Designing an antibody Fv against an Agrococcus DUF2470 protein

Our target is a DUF2470 domain-containing protein from Agrococcus: MTFRYTDDVIEAVVHHMNGDHGDDQLAIVREHARPDAASATLVTLGADGLGFDVEVPEGPELVTERVTVAWPMPIAERADIRRAVVALMPRENTD

We start from this antibody Fv, its heavy chain (HC) and light chain (LC) each numbered sequentially: VH: QVQLVQSGAEVKKPGSSVKVSCKASGGSFSTKVFHWVRQAPGQGLEWIGRIDPLLEAINYNQKFKGRATITADKSTSTAYMELSSLRSEDTAVYYCARPPNDGTQVFAYWGQGTLVTVSS VL: QIQLTQSPSSLSASVGDRVTITCSASSSSNNLYWYQQKPGKAPKAWIYYISNLQSGVPSRFSGSGSGTDYTLTISSLQPEDFATYYCQQIYLRLATFGGGTKVEIK

This is the structural model for those sequences.
Amino acid sequence: MTFRYTDDVIEAVVHHMNGDHGDDQLAIVREHARPDAASATLVTLGADGLGFDVEVPEGPELVTERVTVAWPMPIAERADIRRAVVALMPRENTD
Amino acid sequence: QVQLVQSGAEVKKPGSSVKVSCKASGGSFSTKVFHWVRQAPGQGLEWIGRIDPLLEAINYNQKFKGRATITADKSTSTAYMELSSLRSEDTAVYYCARPPNDGTQVFAYWGQGTLVTVSS
Amino acid sequence: QIQLTQSPSSLSASVGDRVTITCSASSSSNNLYWYQQKPGKAPKAWIYYISNLQSGVPSRFSGSGSGTDYTLTISSLQPEDFATYYCQQIYLRLATFGGGTKVEIK
């Protein structure tokens, strides 16, 4: 069965990630899409992955670009979104 | 408005465990991260770790890995921190804390603190 | 993985003095915060994102930072400013507090 990305799921994930994980989101975008990104805001998610609005340098200016970071695993249930987001986050350095 | 109410003071023997609770009200529990911080008498603040109930993800200060266990119960809006193999230097006030709803990560809300005394 | 060195560990000053507390971090980040703590009480959020005052914080307080060096300044110390001040940095889900600065008023 294919997981359905309802508005409620999208809104909850977007709100939480922008609220509590802003530095993680920038790191995700820098690693998987735009190493030169200055900012990243999650705006949606779907079957193709996490959709970000990203500010990137273009000459002396910053411009906004839509960037999709693909899921690192299949998404079949809500719990897979949690696992996928955690898997995308930079690993914390440990001794 | 957000309130964090912690469990009461505890007296423990070395080698035992303690589990401190932090019940949240006045805001959505499952959409915010919760932090644990301790302060030994006359000492500074020491971060123990955090839990993200939405992502079901936990991060620890390396110093406490293996001894601290942070959990959450969404149905009761309660976060927990358990510290095992207690020693006298674990005597401290233990706080829970969380950020505001405005997207900053500052610890805007603090519980009242739970004194844990470890003595023989 | 962030290391914060806060100085001085304590200071004593007169009412009306300008007081400066420093915090040096192992990395540069806008996720630098200051807390005020009075004896027997939980810490209070005081300054967020280096320089923004929390609601209710008097305008005599300010924060600044450049690179890895950050300061909290009290322009004219008042008796109610007796407290310990902590800096804190958050990086990739890990938080670190500075060692604290106890401000005593003569």

Every structure and binding outcome here comes from computation, and nothing has been measured.

Let's begin in CDR-H3 with HC p.Gly103Leu. The glycine just grazes target Asn18 and Gly19. This swap is predicted to diminish binding, and the calculation can no longer place the antibody reliably. Perhaps the loop needs glycine's flexibility or small size. The starting design remains the parent sequence, the one we build on.

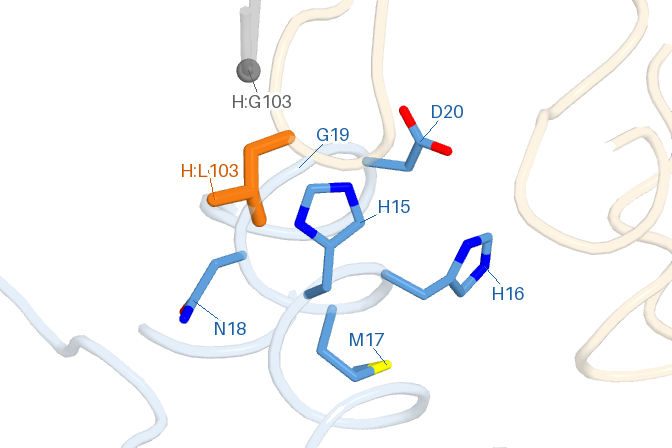
HC p.Gly103Leu is overlaid on the parent's pose near target His15 through Asp20, with the old residue gray, the new one orange and the target's residues blue. Throughout, dashed lines are the polar contacts of just the one model drawn; the text goes by what most predictions agree on, which may be fewer bonds.

Next door, HC p.Asp102Glu lengthens an aspartate that has no consistent contact with the target. The modelled interface improves. The glutamate brushes target His15, HC Asn101 gains a backbone hydrogen bond to that histidine, and HC Gln105 settles against target Asp20. Since the charge is unchanged, the extra methylene may help by reseating the loop. This design becomes the parent sequence.

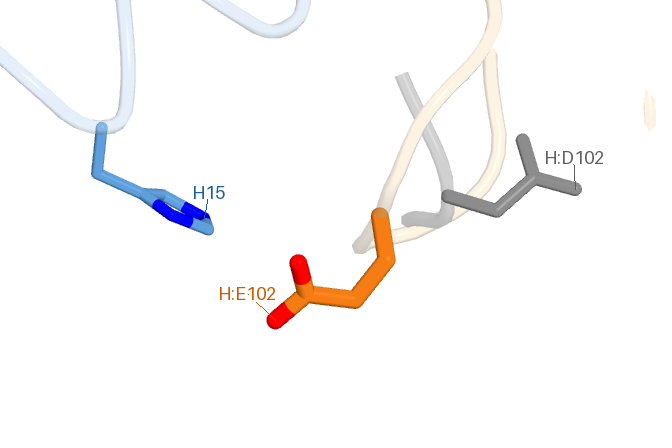
Here is HC p.Asp102Glu beside target His15.

Now to CDR-L3 and LC p.Leu92Tyr. The leucine rests against target Asp23 and Pro90, and its backbone hydrogen-bonds to that aspartate. The design is predicted to bind worse, so we set it aside. No dependable binding geometry emerges, and a rigid aromatic ring may simply be too large for this spot.

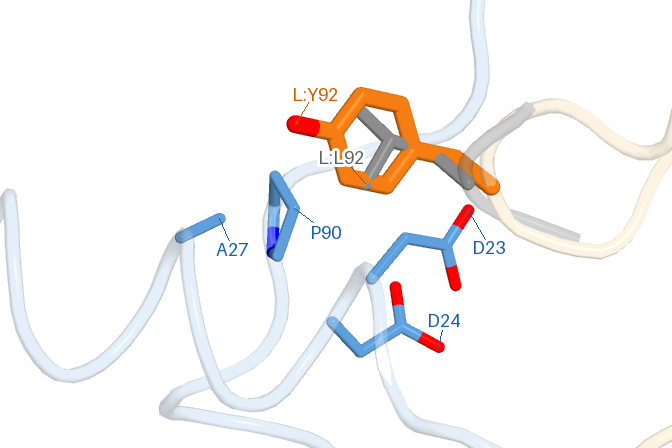
LC p.Leu92Tyr appears with target Asp23, Asp24, Ala27 and Pro90.

In the same loop, LC p.Ile90Arg puts a positive charge where isoleucine lightly touches target Asp23. The calculation strongly disfavors it, and isoleucine stays. You might expect a salt bridge, but the complex is too uncertain to show one. A long, charged side chain may disturb the packing that shapes the loop.

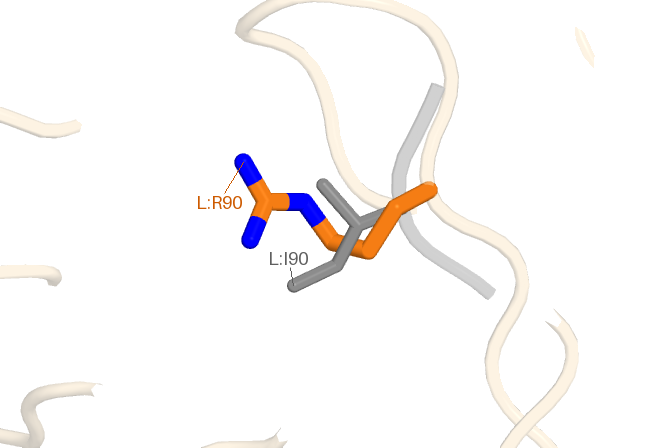
This is LC p.Ile90Arg, with no target residue near enough to draw.

Consider LC p.Arg93Tyr, also in CDR-L3. This arginine lies against target His21, Asp24 and Met89, forms a salt bridge with that aspartate, and hydrogen-bonds to the backbone of target Pro90. The swap is predicted to be highly deleterious and is dropped. The antibody has no convincing placement, plausibly because tyrosine reproduces neither arginine's charge nor its flexible reach.

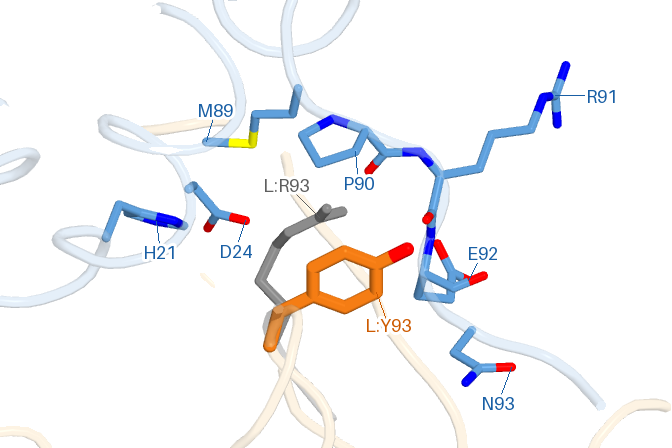
LC p.Arg93Tyr is superimposed on the parent's pose, among target His21, Asp24 and Met89 through Asn93.

Over in CDR-H2, HC p.Leu55Gly removes a side chain nestled among target His16, His21, Arg82, Val85 and Val86. The modelled interface deteriorates sharply, and we keep the leucine. The variant finds no reliable pose. Leucine bridges two helical stretches of the target, and glycine probably leaves a hole between them.

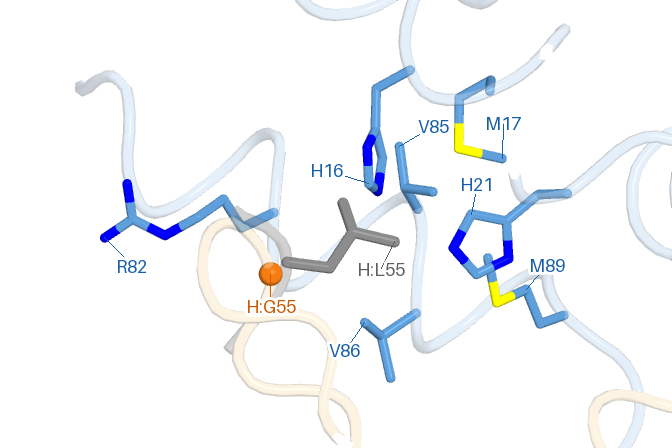
HC p.Leu55Gly is laid over the parent's pose, with target neighbors including His16, His21, Arg82, Val85 and Val86.

Back in CDR-L3, LC p.Leu94Phe enlarges a leucine that leans on target Glu92. This design is disfavored by the calculation and goes no further. The phenylalanine makes no lasting contact with the target, which suggests that its ring cannot settle where the smaller side chain does.

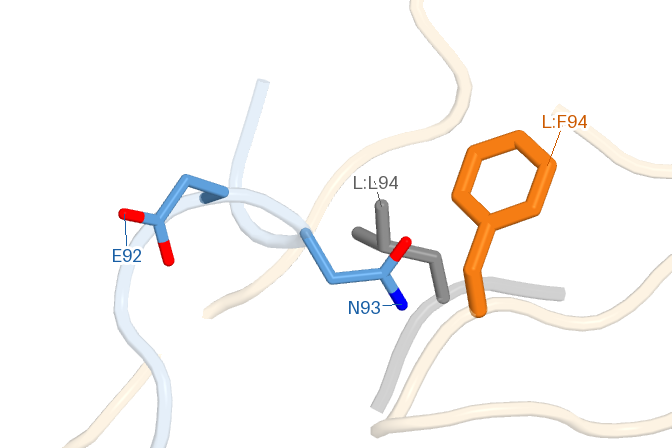
We see LC p.Leu94Phe with target Glu92 and Asn93.

What about HC p.Thr104Leu? This CDR-H3 threonine only skims target Gly19. The swap is predicted to be neutral, leaving the parent sequence as it is. Leucine has no persistent target contact, although HC Arg50 picks up a hydrogen bond to target His21. The side chain at this position seems to contribute little directly.

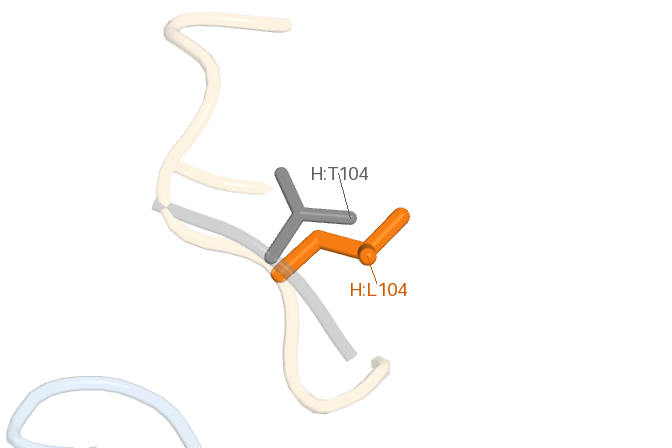
HC p.Thr104Leu is shown without target residues, as none lies close enough.

With HC p.Leu55Trp, we put the largest side chain in place of the leucine that sits among target His16, His21, Arg82, Val85 and Val86. The result is predicted to bind worse, and we leave it behind. Its contacts cannot be assigned with confidence, but the indole ring likely overfills the space.

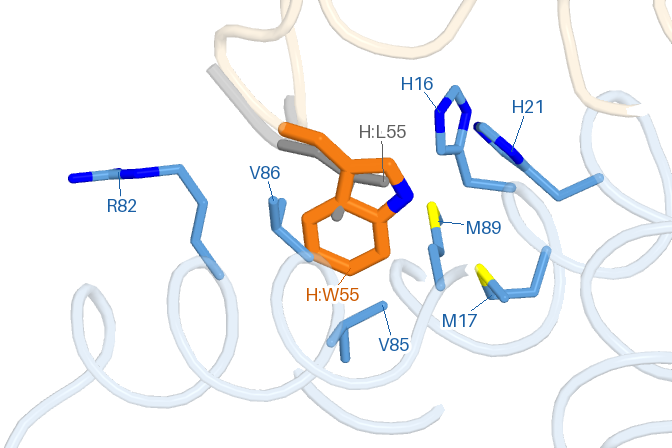
HC p.Leu55Trp is drawn among target His16, Met17, His21, Arg82, Val85, Val86 and Met89.

In CDR-H1, HC p.Val33His replaces a valine that presses against target Asp20. This is predicted to diminish binding greatly, so valine remains. The calculation offers no trustworthy arrangement of the complex. Histidine can hydrogen-bond to aspartate in principle, but here its larger, polar ring may crowd a close fit.

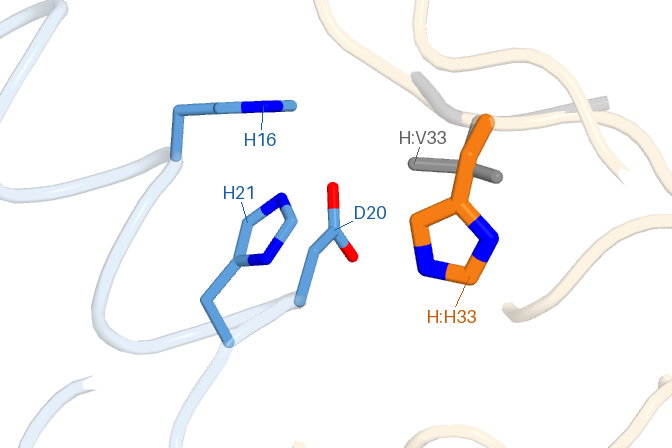
Here is HC p.Val33His with target His16, Asp20 and His21.

Now take LC p.Leu94Asn, which trades the leucine lying against target Glu92 for a polar residue of similar size. Predicted binding is essentially unchanged, and the parent sequence keeps its leucine. The asparagine hydrogen-bonds to the same glutamate, so a polar contact apparently makes up for the lost packing.

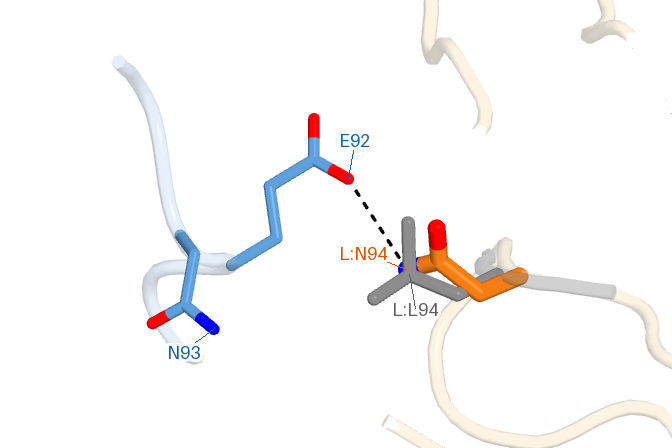
LC p.Leu94Asn sits alongside target Glu92 and Asn93.

HC p.Leu55Tyr brings a phenol ring to the site where leucine meets target His16, His21, Arg82, Val85 and Val86. The design is predicted to bind far worse and is discarded. Again we get no secure pose. With glycine, tryptophan and tyrosine all disfavored, we can infer that this site prefers a medium-sized aliphatic side chain.

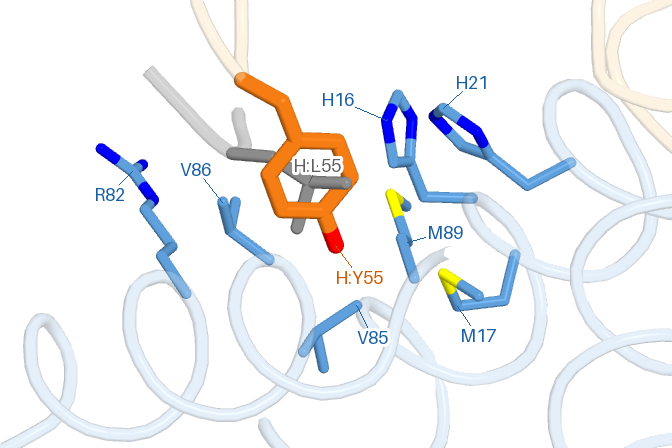
Around HC p.Leu55Tyr are target His16, Met17, His21, Arg82, Val85, Val86 and Met89.

Next comes LC p.Leu92Asp. Recall that this leucine contacts target Asp23 and Pro90, with a backbone hydrogen bond to the former. The modelled interface deteriorates severely, so the parent sequence stands. There are no dependable new contacts to inspect, but repulsion is a reasonable guess, because the added carboxylate would sit near target Asp23 and Asp24.

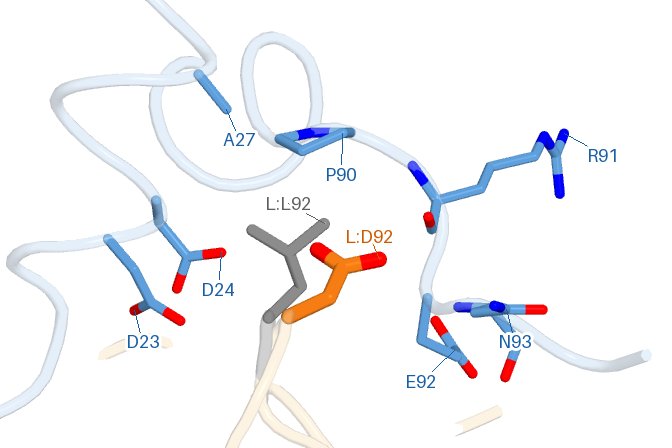
LC p.Leu92Asp is overlaid on the parent's pose, near target Asp23, Asp24, Ala27 and Pro90 through Asn93.

In CDR-H2, HC p.Leu54Phe changes a leucine whose only partner is target His16. This swap is predicted to boost binding substantially. Phenylalanine keeps that contact and reaches target Ala12 and Val13, while HC Leu55 gains contact with target Met17. The broad ring probably covers a nonpolar patch of helix that leucine leaves exposed. It joins HC Glu102 in the new parent sequence.

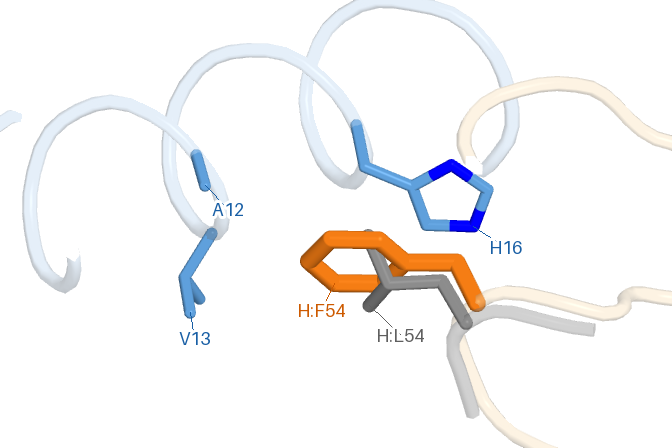
HC p.Leu54Phe appears next to target Ala12, Val13 and His16.

HC p.Thr31Asn, in CDR-H1, alters a residue that hydrogen-bonds through its backbone to target His16. The calculation has no real preference, and we retain threonine. Asparagine preserves the backbone bond while adding side-chain hydrogen bonding and packing with the same histidine. The contacts don't explain why this brings no predicted gain.

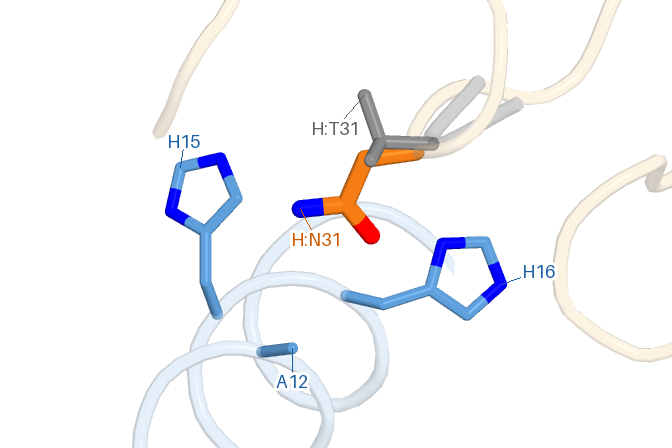
This view shows HC p.Thr31Asn with target Ala12, His15 and His16.

LC p.Ile90Leu shifts the branch point of the CDR-L3 side chain that grazes target Asp23. The effect is predicted to be neutral, and the swap is not carried forward. Leucine touches that aspartate just as lightly, while HC Leu55 loses its contact with target Arg82. Set beside the arginine result, this suggests that aliphatic character matters more here than exact shape.

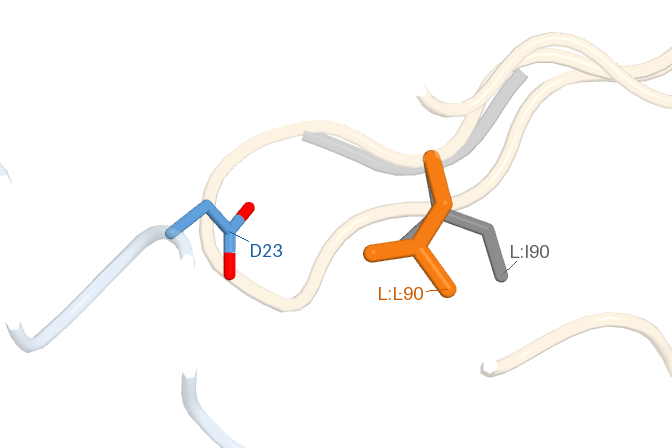
LC p.Ile90Leu is drawn beside target Asp23.

LC p.Leu92Thr puts a small polar residue in place of the leucine that lies against target Asp23, Asp24 and Pro90 in the current parent sequence, its backbone bonded to Asp23. The swap is predicted to be beneficial, and we adopt it. Threonine gives up the aspartate contacts, fits against target Pro90, Arg91 and Glu92, and hydrogen-bonds to the backbone of target Asn93. Meanwhile, LC Asn31 comes to rest on target Asp23. Threonine likely suits this target loop because it offers a hydroxyl without tyrosine's bulk or aspartate's charge.

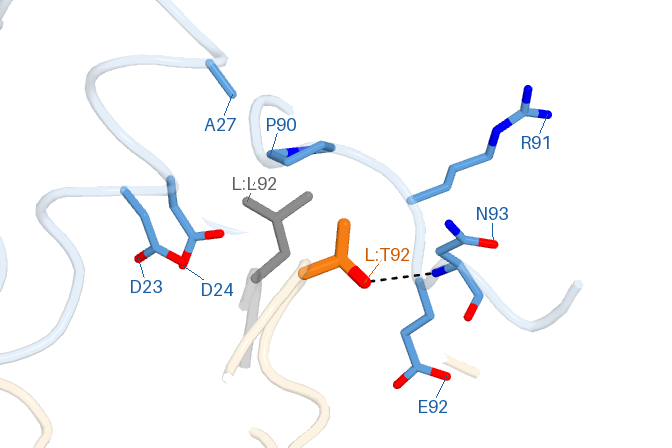
LC p.Leu92Thr is shown with target Asp23, Asp24, Ala27 and Pro90 through Asn93.

That gives us the best design overall, carrying HC p.Asp102Glu, HC p.Leu54Phe and LC p.Leu92Thr. It is predicted to bind far better than the starting design, and its interface is modelled with confidence.

Here is its sequence: VH: QVQLVQSGAEVKKPGSSVKVSCKASGGSFSTKVFHWVRQAPGQGLEWIGRIDPFLEAINYNQKFKGRATITADKSTSTAYMELSSLRSEDTAVYYCARPPNEGTQVFAYWGQGTLVTVSS VL: QIQLTQSPSSLSASVGDRVTITCSASSSSNNLYWYQQKPGKAPKAWIYYISNLQSGVPSRFSGSGSGTDYTLTISSLQPEDFATYYCQQIYTRLATFGGGTKVEIK

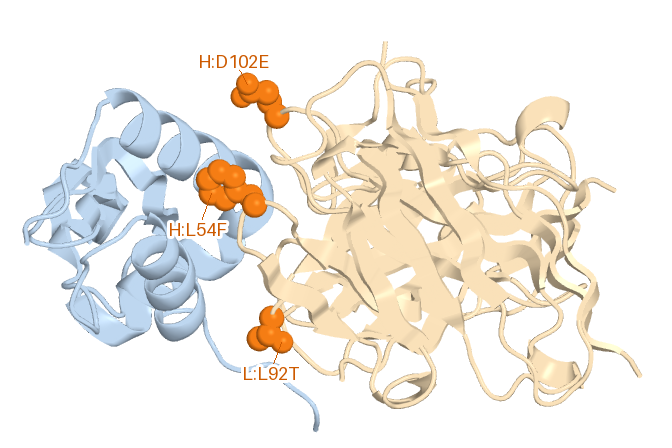
The whole final complex shows the target in pale blue, the binder in pale orange and the side chains that differ from the start as orange spheres.

So what does this target want? Against its helices, the predictions favor well-fitted hydrophobic residues in CDR-H2: an aromatic HC Phe54 over target Ala12, Val13 and His16, and an aliphatic HC Leu55 among target His16, His21, Val85 and Val86. Nearby, they favor the compact HC Val33 against target Asp20. In CDR-H3, they prefer the longer acid HC Glu102 by target His15, followed by the tiny HC Gly103.

In CDR-L3, the predictions favor the positive LC Arg93 paired with target Asp24, and the small, uncharged LC Thr92 bonding to the backbone of target Asn93. LC position 90 accepts isoleucine or leucine, and LC position 94 accepts leucine or asparagine. The model also retains polar contacts that no swap tests: HC Lys32 with target Asp20, HC Asp52 with target His16 and His21, HC Glu56 with target Arg82, and HC Asn59 with target Glu92.

As for what to avoid, on the HC the calculations disfavor histidine at 33, glycine or large aromatics at 55, and leucine at 103. On the LC, they disfavor arginine at 90, aspartate or tyrosine at 92, tyrosine at 93 and phenylalanine at 94. Of all the positions given an aromatic ring, only HC 54 is predicted to benefit, apparently because there the ring finds more target surface to cover.